Engineer: The target is an ArnR1-like winged helix-turn-helix domain-containing protein from the Asgard group.

Target sequence: MRRRSDDLDKWIAILSKLAQCEDGTSDDQNLGLSFYAIRSTAVSDYHKLTEILADMEKKGFIRVIEEEKELPDGGRTTIKRYKITLKGMQTLFQILIPARDALRKLDY

Starting minibinder: MNQDELGDAILAVAWEIIDNDPPDDFPGESKKAKKARLKRIAELTVIHYALIAELNQKIREAQ

Computed backbone of the complex, before any changes:
């Protein structure tokens, strides 16, 4: 049974990973993490990750940058990259992590 | 509330804050409606930390 409590750890994993990448690559060429980079490091389930990223973007915790790439056959594709926003940073550290830390104390 | 009920409340309040705090105005939202929404978020944030503090106190009392 899926519950919103199960999503708390996933949200923290995604936002924490995006926050880490802001520290190391803050020049104009930092386009954020691709969907598959997030999937390989934070949330492996394709459909769950898609659902969470859409929700985060709608609510303003992340922003999406679209990058157009040329395929070898001359066709074109669009790659999405994800960056945490200031609101995402604030929510991660002020709301989500405190909730997780409190709930972890209930392991008795 | 007991410890399990506090945990449930902390989780529920965290998600309610997240669900009701968009970055921009809702389309068609009046100034009165926006003020009420922001007031609700501020109230929930205070409640969030109060619930966490109450849980910490109950855990301390049980030790």
């Amino acid at each position: 049974m899926r519950r919103r409590s199960d999503d708390l750890d996933k949200w923290i994993a995604i936002l924490s990973k995006l926050a880490q990448c802001e520290d190391g690559t803050s020049d104009d060429q930092n386009l954020g993490l691709s969907f598959y980079a997030i999937r390989s490091t934070a949330v492996s389930d394709y459909h769950k990750l898609t659902e969470i990223l859409a929700d985060m973007e709608k609510k303003g915790f992340i922003r999406v940058i679209e990058e157009e790439k040329e395929l070898p056959d001359g066709g074109r594709t669009t790659i999405k990259r994800y960056k945490i926003t200031l609101k995402g940073m604030q929510t991660l550290f002020q709301i989500l992590i405190p909730a997780r830390d409190a709930l972890r104390k209930l392991d008795y | 509330m007991n410890q399990d009920e506090l945990g449930d409340a902390i989780l529920a309040v965290a998600w309610e804050i997240i669900d009701n705090d968009p970055p921009d105005d809702f389309p068609g939202e009046s100034k009165k409606a926006k003020k009420a929404r922001l007031k609700r978020i501020a109230e929930l944030t205070v409640i969030h930390y109060a619930l966490i503090a109450e849980l910490n106190q109950k855990i301390r009392e049980a030790q």

Analyst: All structures and binding effects here are computed predictions, not measurements.

Engineer: The first step is I18V. Binder Ile18, in helix 1, rests against target Trp11, Phe61, Thr91 and Leu96. Is predicted binding stronger or weaker?

Analyst: Stronger, so this becomes the current lead. Val18 keeps only the Trp11 and Phe61 contacts. The smaller branched side chain may fit more comfortably against those rings.

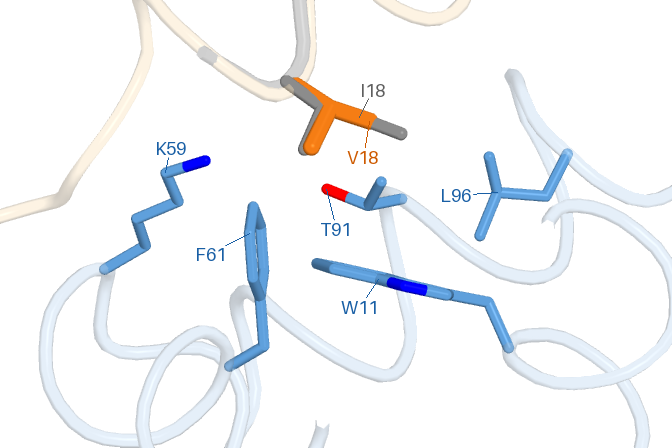
I18V, with the old side chain gray, the new one orange, and target residues including Trp11 and Phe61 blue. Here and below, any dashes link polar atoms that lie close in one sampled model; only those that persist from model to model count as bonds in the text.

Engineer: Binder Leu55, in helix 2, touches target Ala102 and Leu106. How does L55Y alter the interaction?

Analyst: The predicted interaction is diminished, so leucine stays. Tyrosine keeps both partners and adds target Lys105, but its ring may be too bulky here.

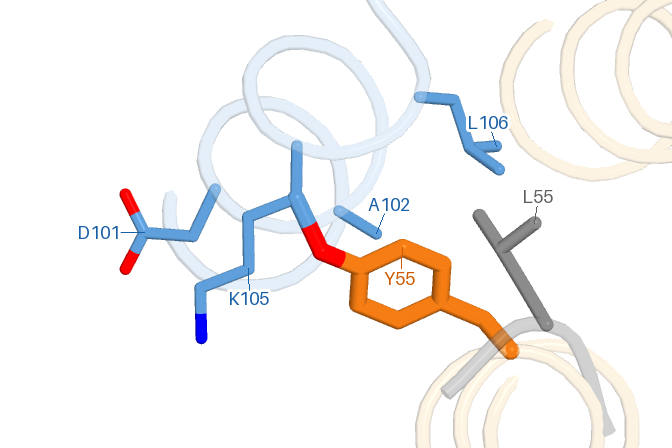
L55Y beside target Ala102, Lys105 and Leu106.

Engineer: Binder Leu11, in helix 1, sits among target Arg4, Ser5, Leu8 and Leu103. Should I expect L11F to leave binding intact or change it?

Analyst: Expect a change for the worse. Phenylalanine trades target Arg4 and Leu8 for Arg3 and Tyr108, suggesting that a flat ring cannot settle where leucine does.

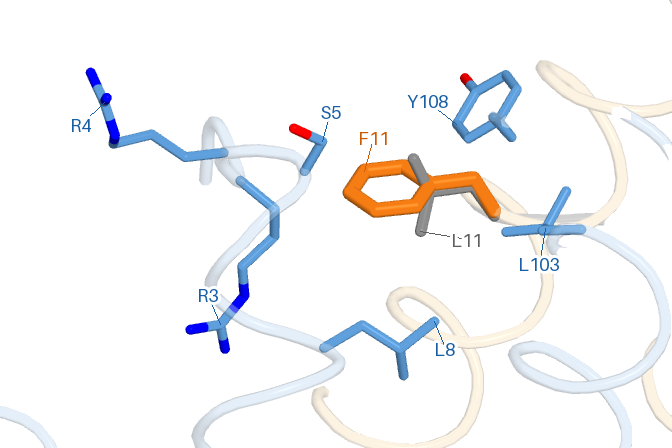
L11F with target Arg3, Leu8, Leu103 and Tyr108.

Engineer: Does L11V, which shortens that same leucine, outperform the current lead?

Analyst: No, it is predicted to underperform. Valine retains only target Leu103 and is probably too short to reach Leu8 as well.

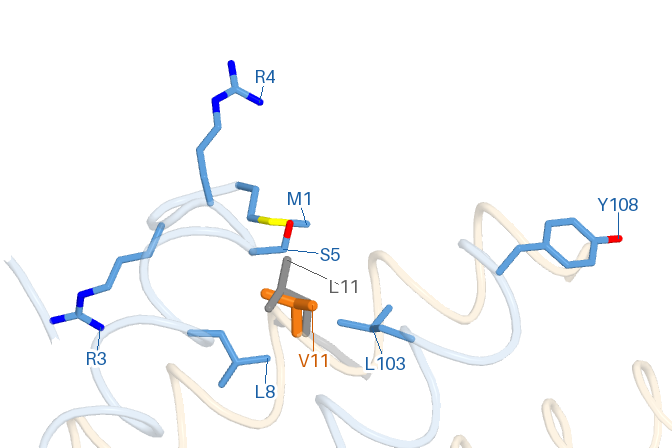
L11V with target Ser5, Leu8 and Leu103.

Engineer: Pro23, in the binder's loop, lies against target Gly60. Is P23Q a stronger binder than the current lead?

Analyst: No, it is modelled as equivalent, and proline stays. Glutamine keeps that contact and forms a backbone-to-backbone hydrogen bond with target Lys59, with no evident net benefit.

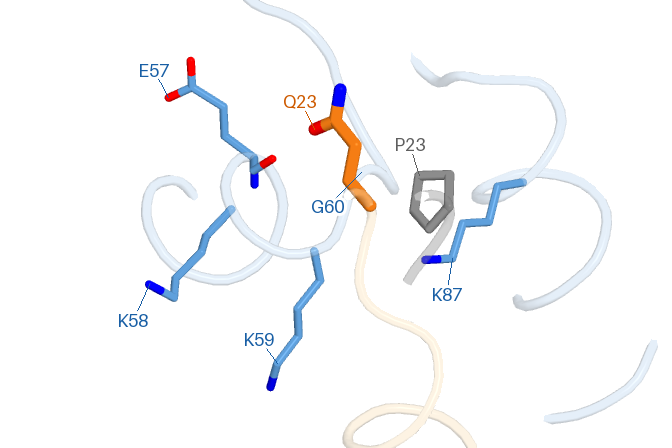
P23Q near target Lys59 and Gly60.

Engineer: Would L11A help or hurt, given that binder Leu11 spans target Leu8 and Leu103?

Analyst: Hurt, by the prediction. Alanine only grazes Leu103, so most of the hydrophobic packing at this position is presumably lost.

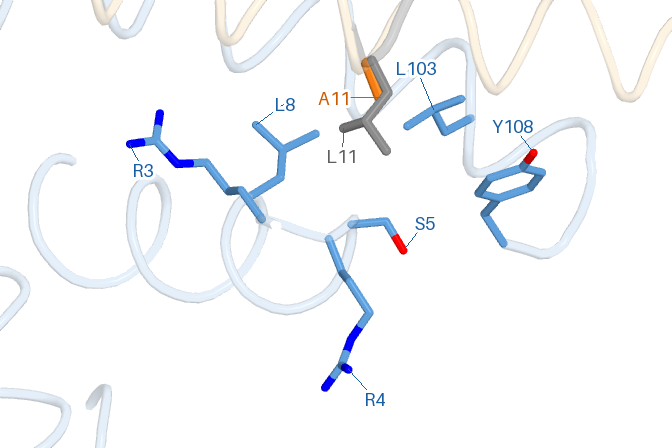
L11A with target Leu8 and Leu103.

Engineer: Binder Asp19, in helix 1, forms a salt bridge with target Lys59. Is binding stronger or weaker with D19S?

Analyst: Weaker, as computed, so aspartate stays. Serine scarcely reaches Lys59, although binder Val18 now meets it. Such a small side chain may offer too little in place of the lost contact.

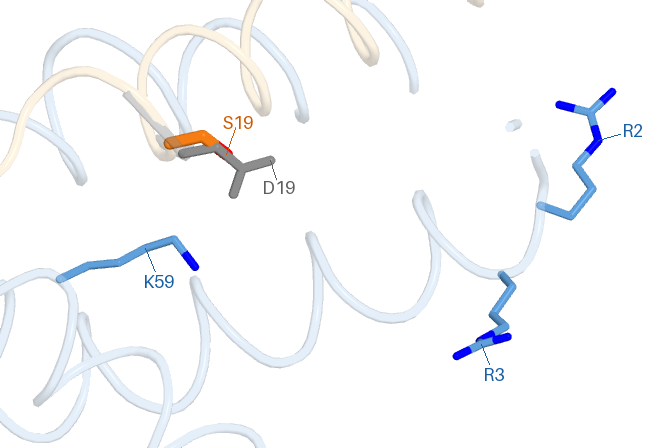
D19S near target Arg3 and Lys59.

Engineer: How does D19Y, replacing the same salt-bridging aspartate, alter the interaction?

Analyst: It leaves the predicted interaction about the same and is not kept. Tyrosine leans against target Lys59, and that packing may make up for the missing charge pair.

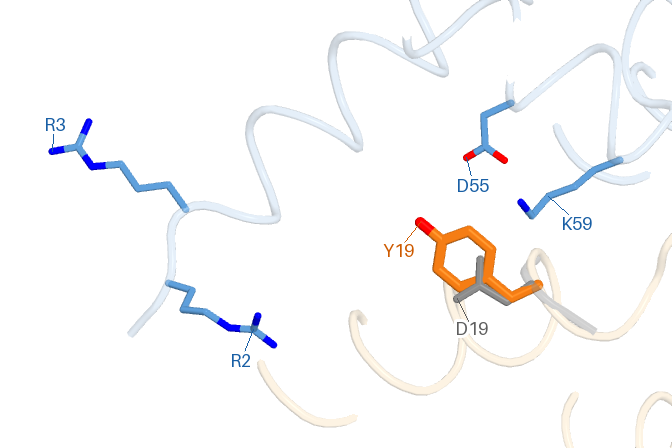
D19Y near target Asp55 and Lys59.

Engineer: Back at binder Pro23, next to target Gly60, should I expect P23Y to change binding?

Analyst: Expect it to stay intact, with no change of lead. Like glutamine, tyrosine touches Gly60 and bonds backbone to backbone with target Lys59, so the side chain seems to matter little.

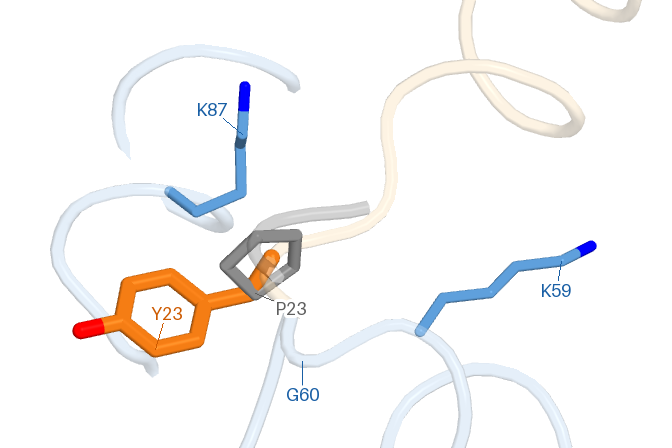
P23Y near target Lys59, Gly60 and Lys87.

Engineer: Binder Trp15, in helix 1, nestles against target Asp7, Leu8 and Trp11. Does W15A outperform the current lead?

Analyst: No, it is predicted to do far worse. The binder can no longer be placed reliably on the target, so there are no new contacts to describe. The broad indole ring is likely an anchor that a methyl group cannot replace.

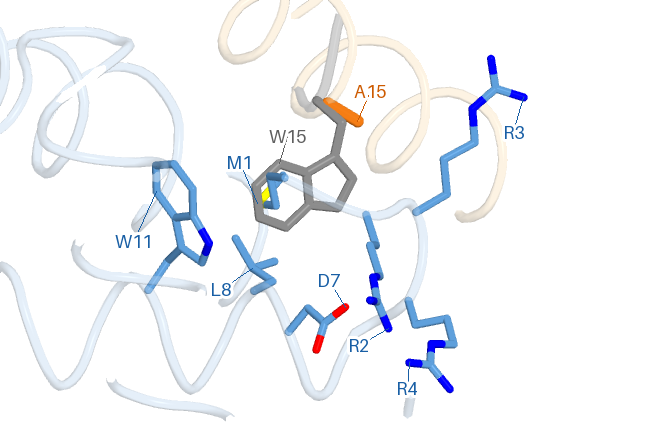
W15A with target Asp7, Leu8 and Trp11.

Engineer: L55F changes the binder leucine facing target Ala102 and Leu106. Is it a stronger binder?

Analyst: No, weaker in the prediction. Phenylalanine adds target Lys105, just as tyrosine does. Since both lose, the aromatic shape is a likelier cause than tyrosine's hydroxyl.

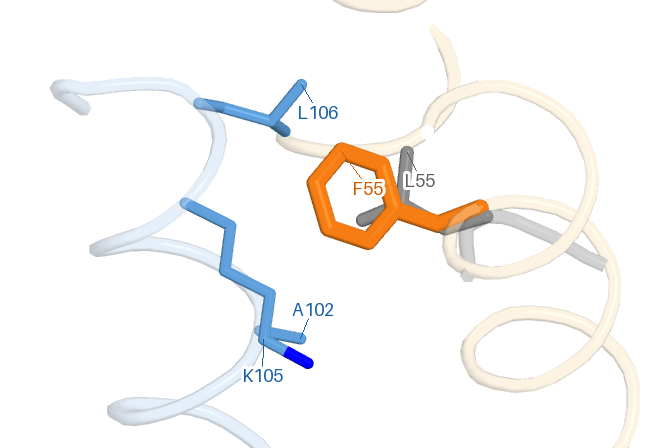
L55F beside target Ala102, Lys105 and Leu106.

Engineer: Binder His48, in helix 2, touches target Ile95 and Ala99 and hydrogen-bonds to the Ile95 backbone. Would H48F help or hurt?

Analyst: It is predicted to help greatly, and it joins I18V in the current lead. Phenylalanine gives up the hydrogen bond, keeps both neighbors and adds target Pro98. This nonpolar stretch of helix probably suits a hydrocarbon ring better than a polar imidazole, which is costlier to bury.

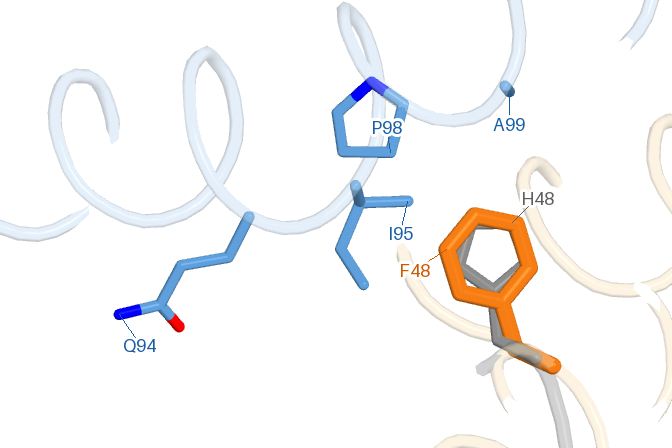
H48F against target Ile95, Pro98 and Ala99.

Engineer: Binder Leu11 still meets target Arg4, Ser5, Leu8 and Leu103. Is binding stronger or weaker with L11P?

Analyst: Weaker, as modelled, so leucine remains. Proline holds only Leu103. Besides lacking reach, it may strain helix 1, since it cannot donate a backbone hydrogen bond.

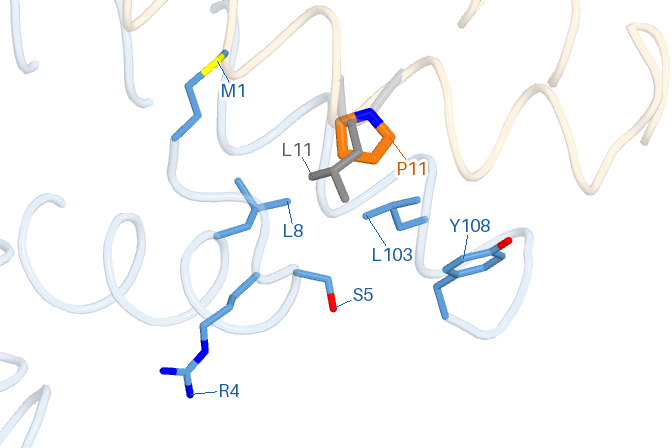
L11P with target Arg4, Ser5, Leu8 and Leu103.

Engineer: In this lead, binder Asp19 pairs with both Arg4 and Lys59 of the target. How does D19Y alter the interaction now?

Analyst: Computed binding is again about unaltered, and aspartate stays. Tyrosine lies along Lys59, while binder Asp8, Ile10 and Leu55 pick up target Tyr108, Leu103 and Lys105, respectively. The added packing may offset the lost salt bridges.

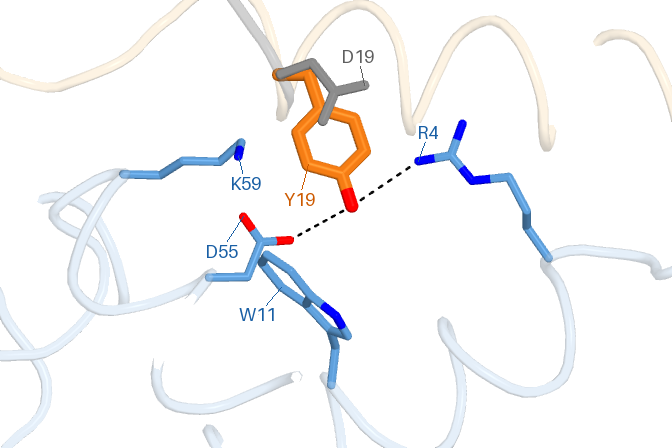
D19Y near target Arg4, Trp11 and Lys59.

Engineer: Pro22, in the binder's loop, contacts target Lys59. Should I expect P22R to leave binding intact or change it?

Analyst: Expect a change for the better, and it is carried forward. Arginine itself only brushes target Lys58, Lys59 and Lys87, which hardly explains a gain. But binder Asp21 now meets target Phe61, and binder Asp24 forms a salt bridge with Lys87. Removing the rigid proline may let the loop settle more favorably.

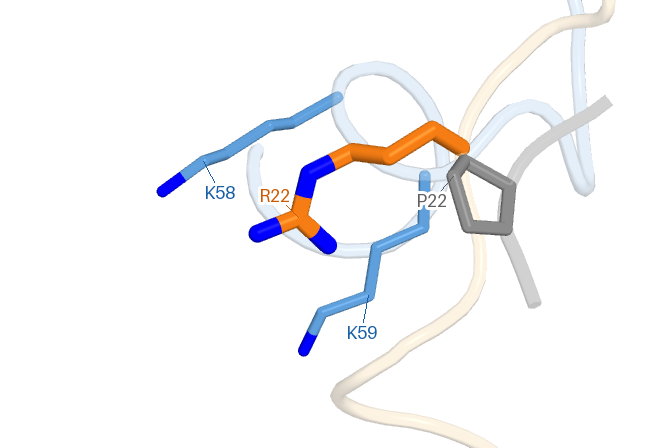
P22R near target Lys58 and Lys59.

Engineer: Binder Asp19 now bridges target Arg3 and Lys59, close to the target's like-charged Asp55. Does D19E outperform the current lead?

Analyst: No, they are predicted to perform alike, so the lead stands. Glutamate keeps both salt bridges and the nearby negative charge, presumably preserving the balance of attraction and repulsion.

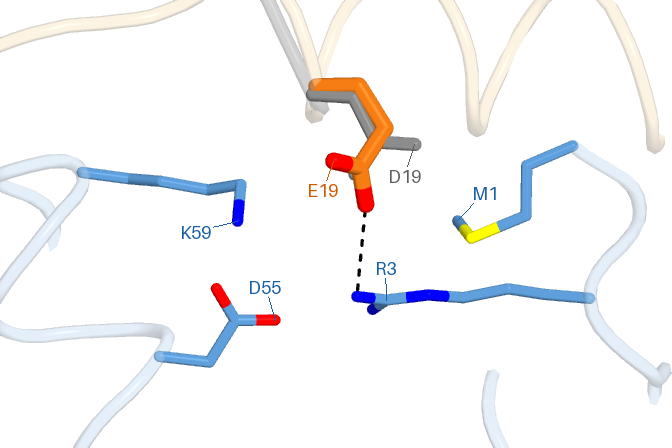
D19E with target Arg3, Asp55 and Lys59.

Engineer: Binder Tyr49, in helix 2, hydrogen-bonds to the backbone of target Gln94. Is Y49T a stronger binder?

Analyst: No, equivalent by the prediction, and the substitution is not kept. Threonine makes no consistent contact with the target, suggesting that the hydrogen bond contributes little.

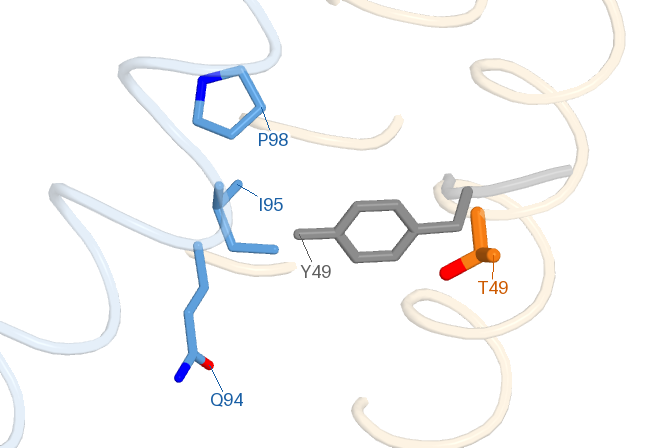
Y49T near target Gln94, Ile95 and Pro98.

Engineer: D19K reverses the binder charge paired with target Arg3 and Lys59. Would it help or hurt?

Analyst: Neither, really, as computed, so aspartate stays. Lysine loses the salt bridges and only skims Lys59, but the repulsion from target Asp55 goes too. Among other shifts, binder Asp8 gains a salt bridge with target Arg4, and binder Leu11 loses target Ser5. These changes may cancel out.

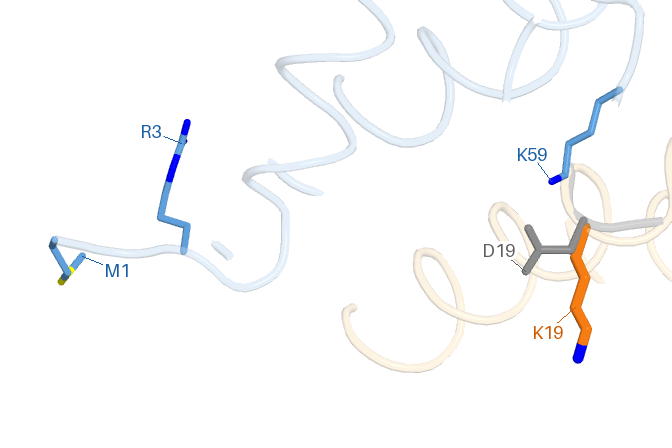
D19K near target Arg3 and Lys59.

Engineer: Which design ranks best overall?

Analyst: The one carrying I18V, P22R and H48F. It is predicted to bind far better than the start, with a confidently modelled interface.

Its sequence: MNQDELGDAILAVAWEIVDNDRPDDFPGESKKAKKARLKRIAELTVIFYALIAELNQKIREAQ

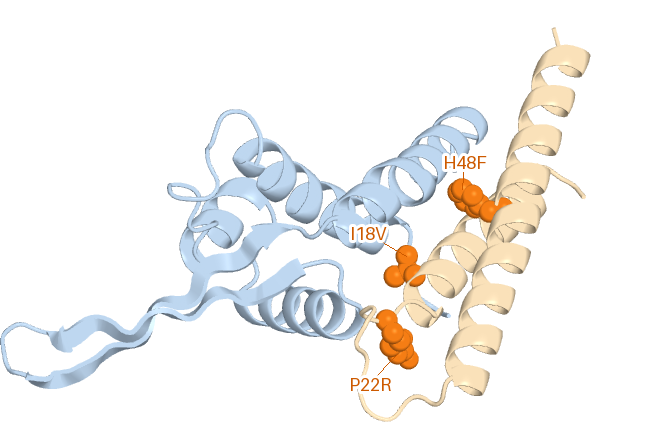
The final complex, with the target pale blue, the binder pale orange, and the side chains from I18V, P22R and H48F as orange spheres.

Engineer: What does this target want from a binder?

Analyst: The predictions favor well-fitted hydrophobic side chains on both helices. Binder Trp15, against target Leu8 and Trp11, and binder Phe48, against target Ile95, Pro98 and Ala99, show the largest effects. Elsewhere on the binder, they favor valine over isoleucine at 18 and leucine at 11 and 55. They argue against shrinking Trp15, shortening Leu11, or placing rings at 11 or 55.

In the binder's loop, they prefer arginine to proline at 22, perhaps because binder Asp24 can then pair with target Lys87. Binder positions 23 and 49 tolerate the substitutions tried. Position 19 seems not to need a salt bridge: glutamate, tyrosine and lysine all match aspartate, and only serine is disfavored, which the contacts do not fully explain.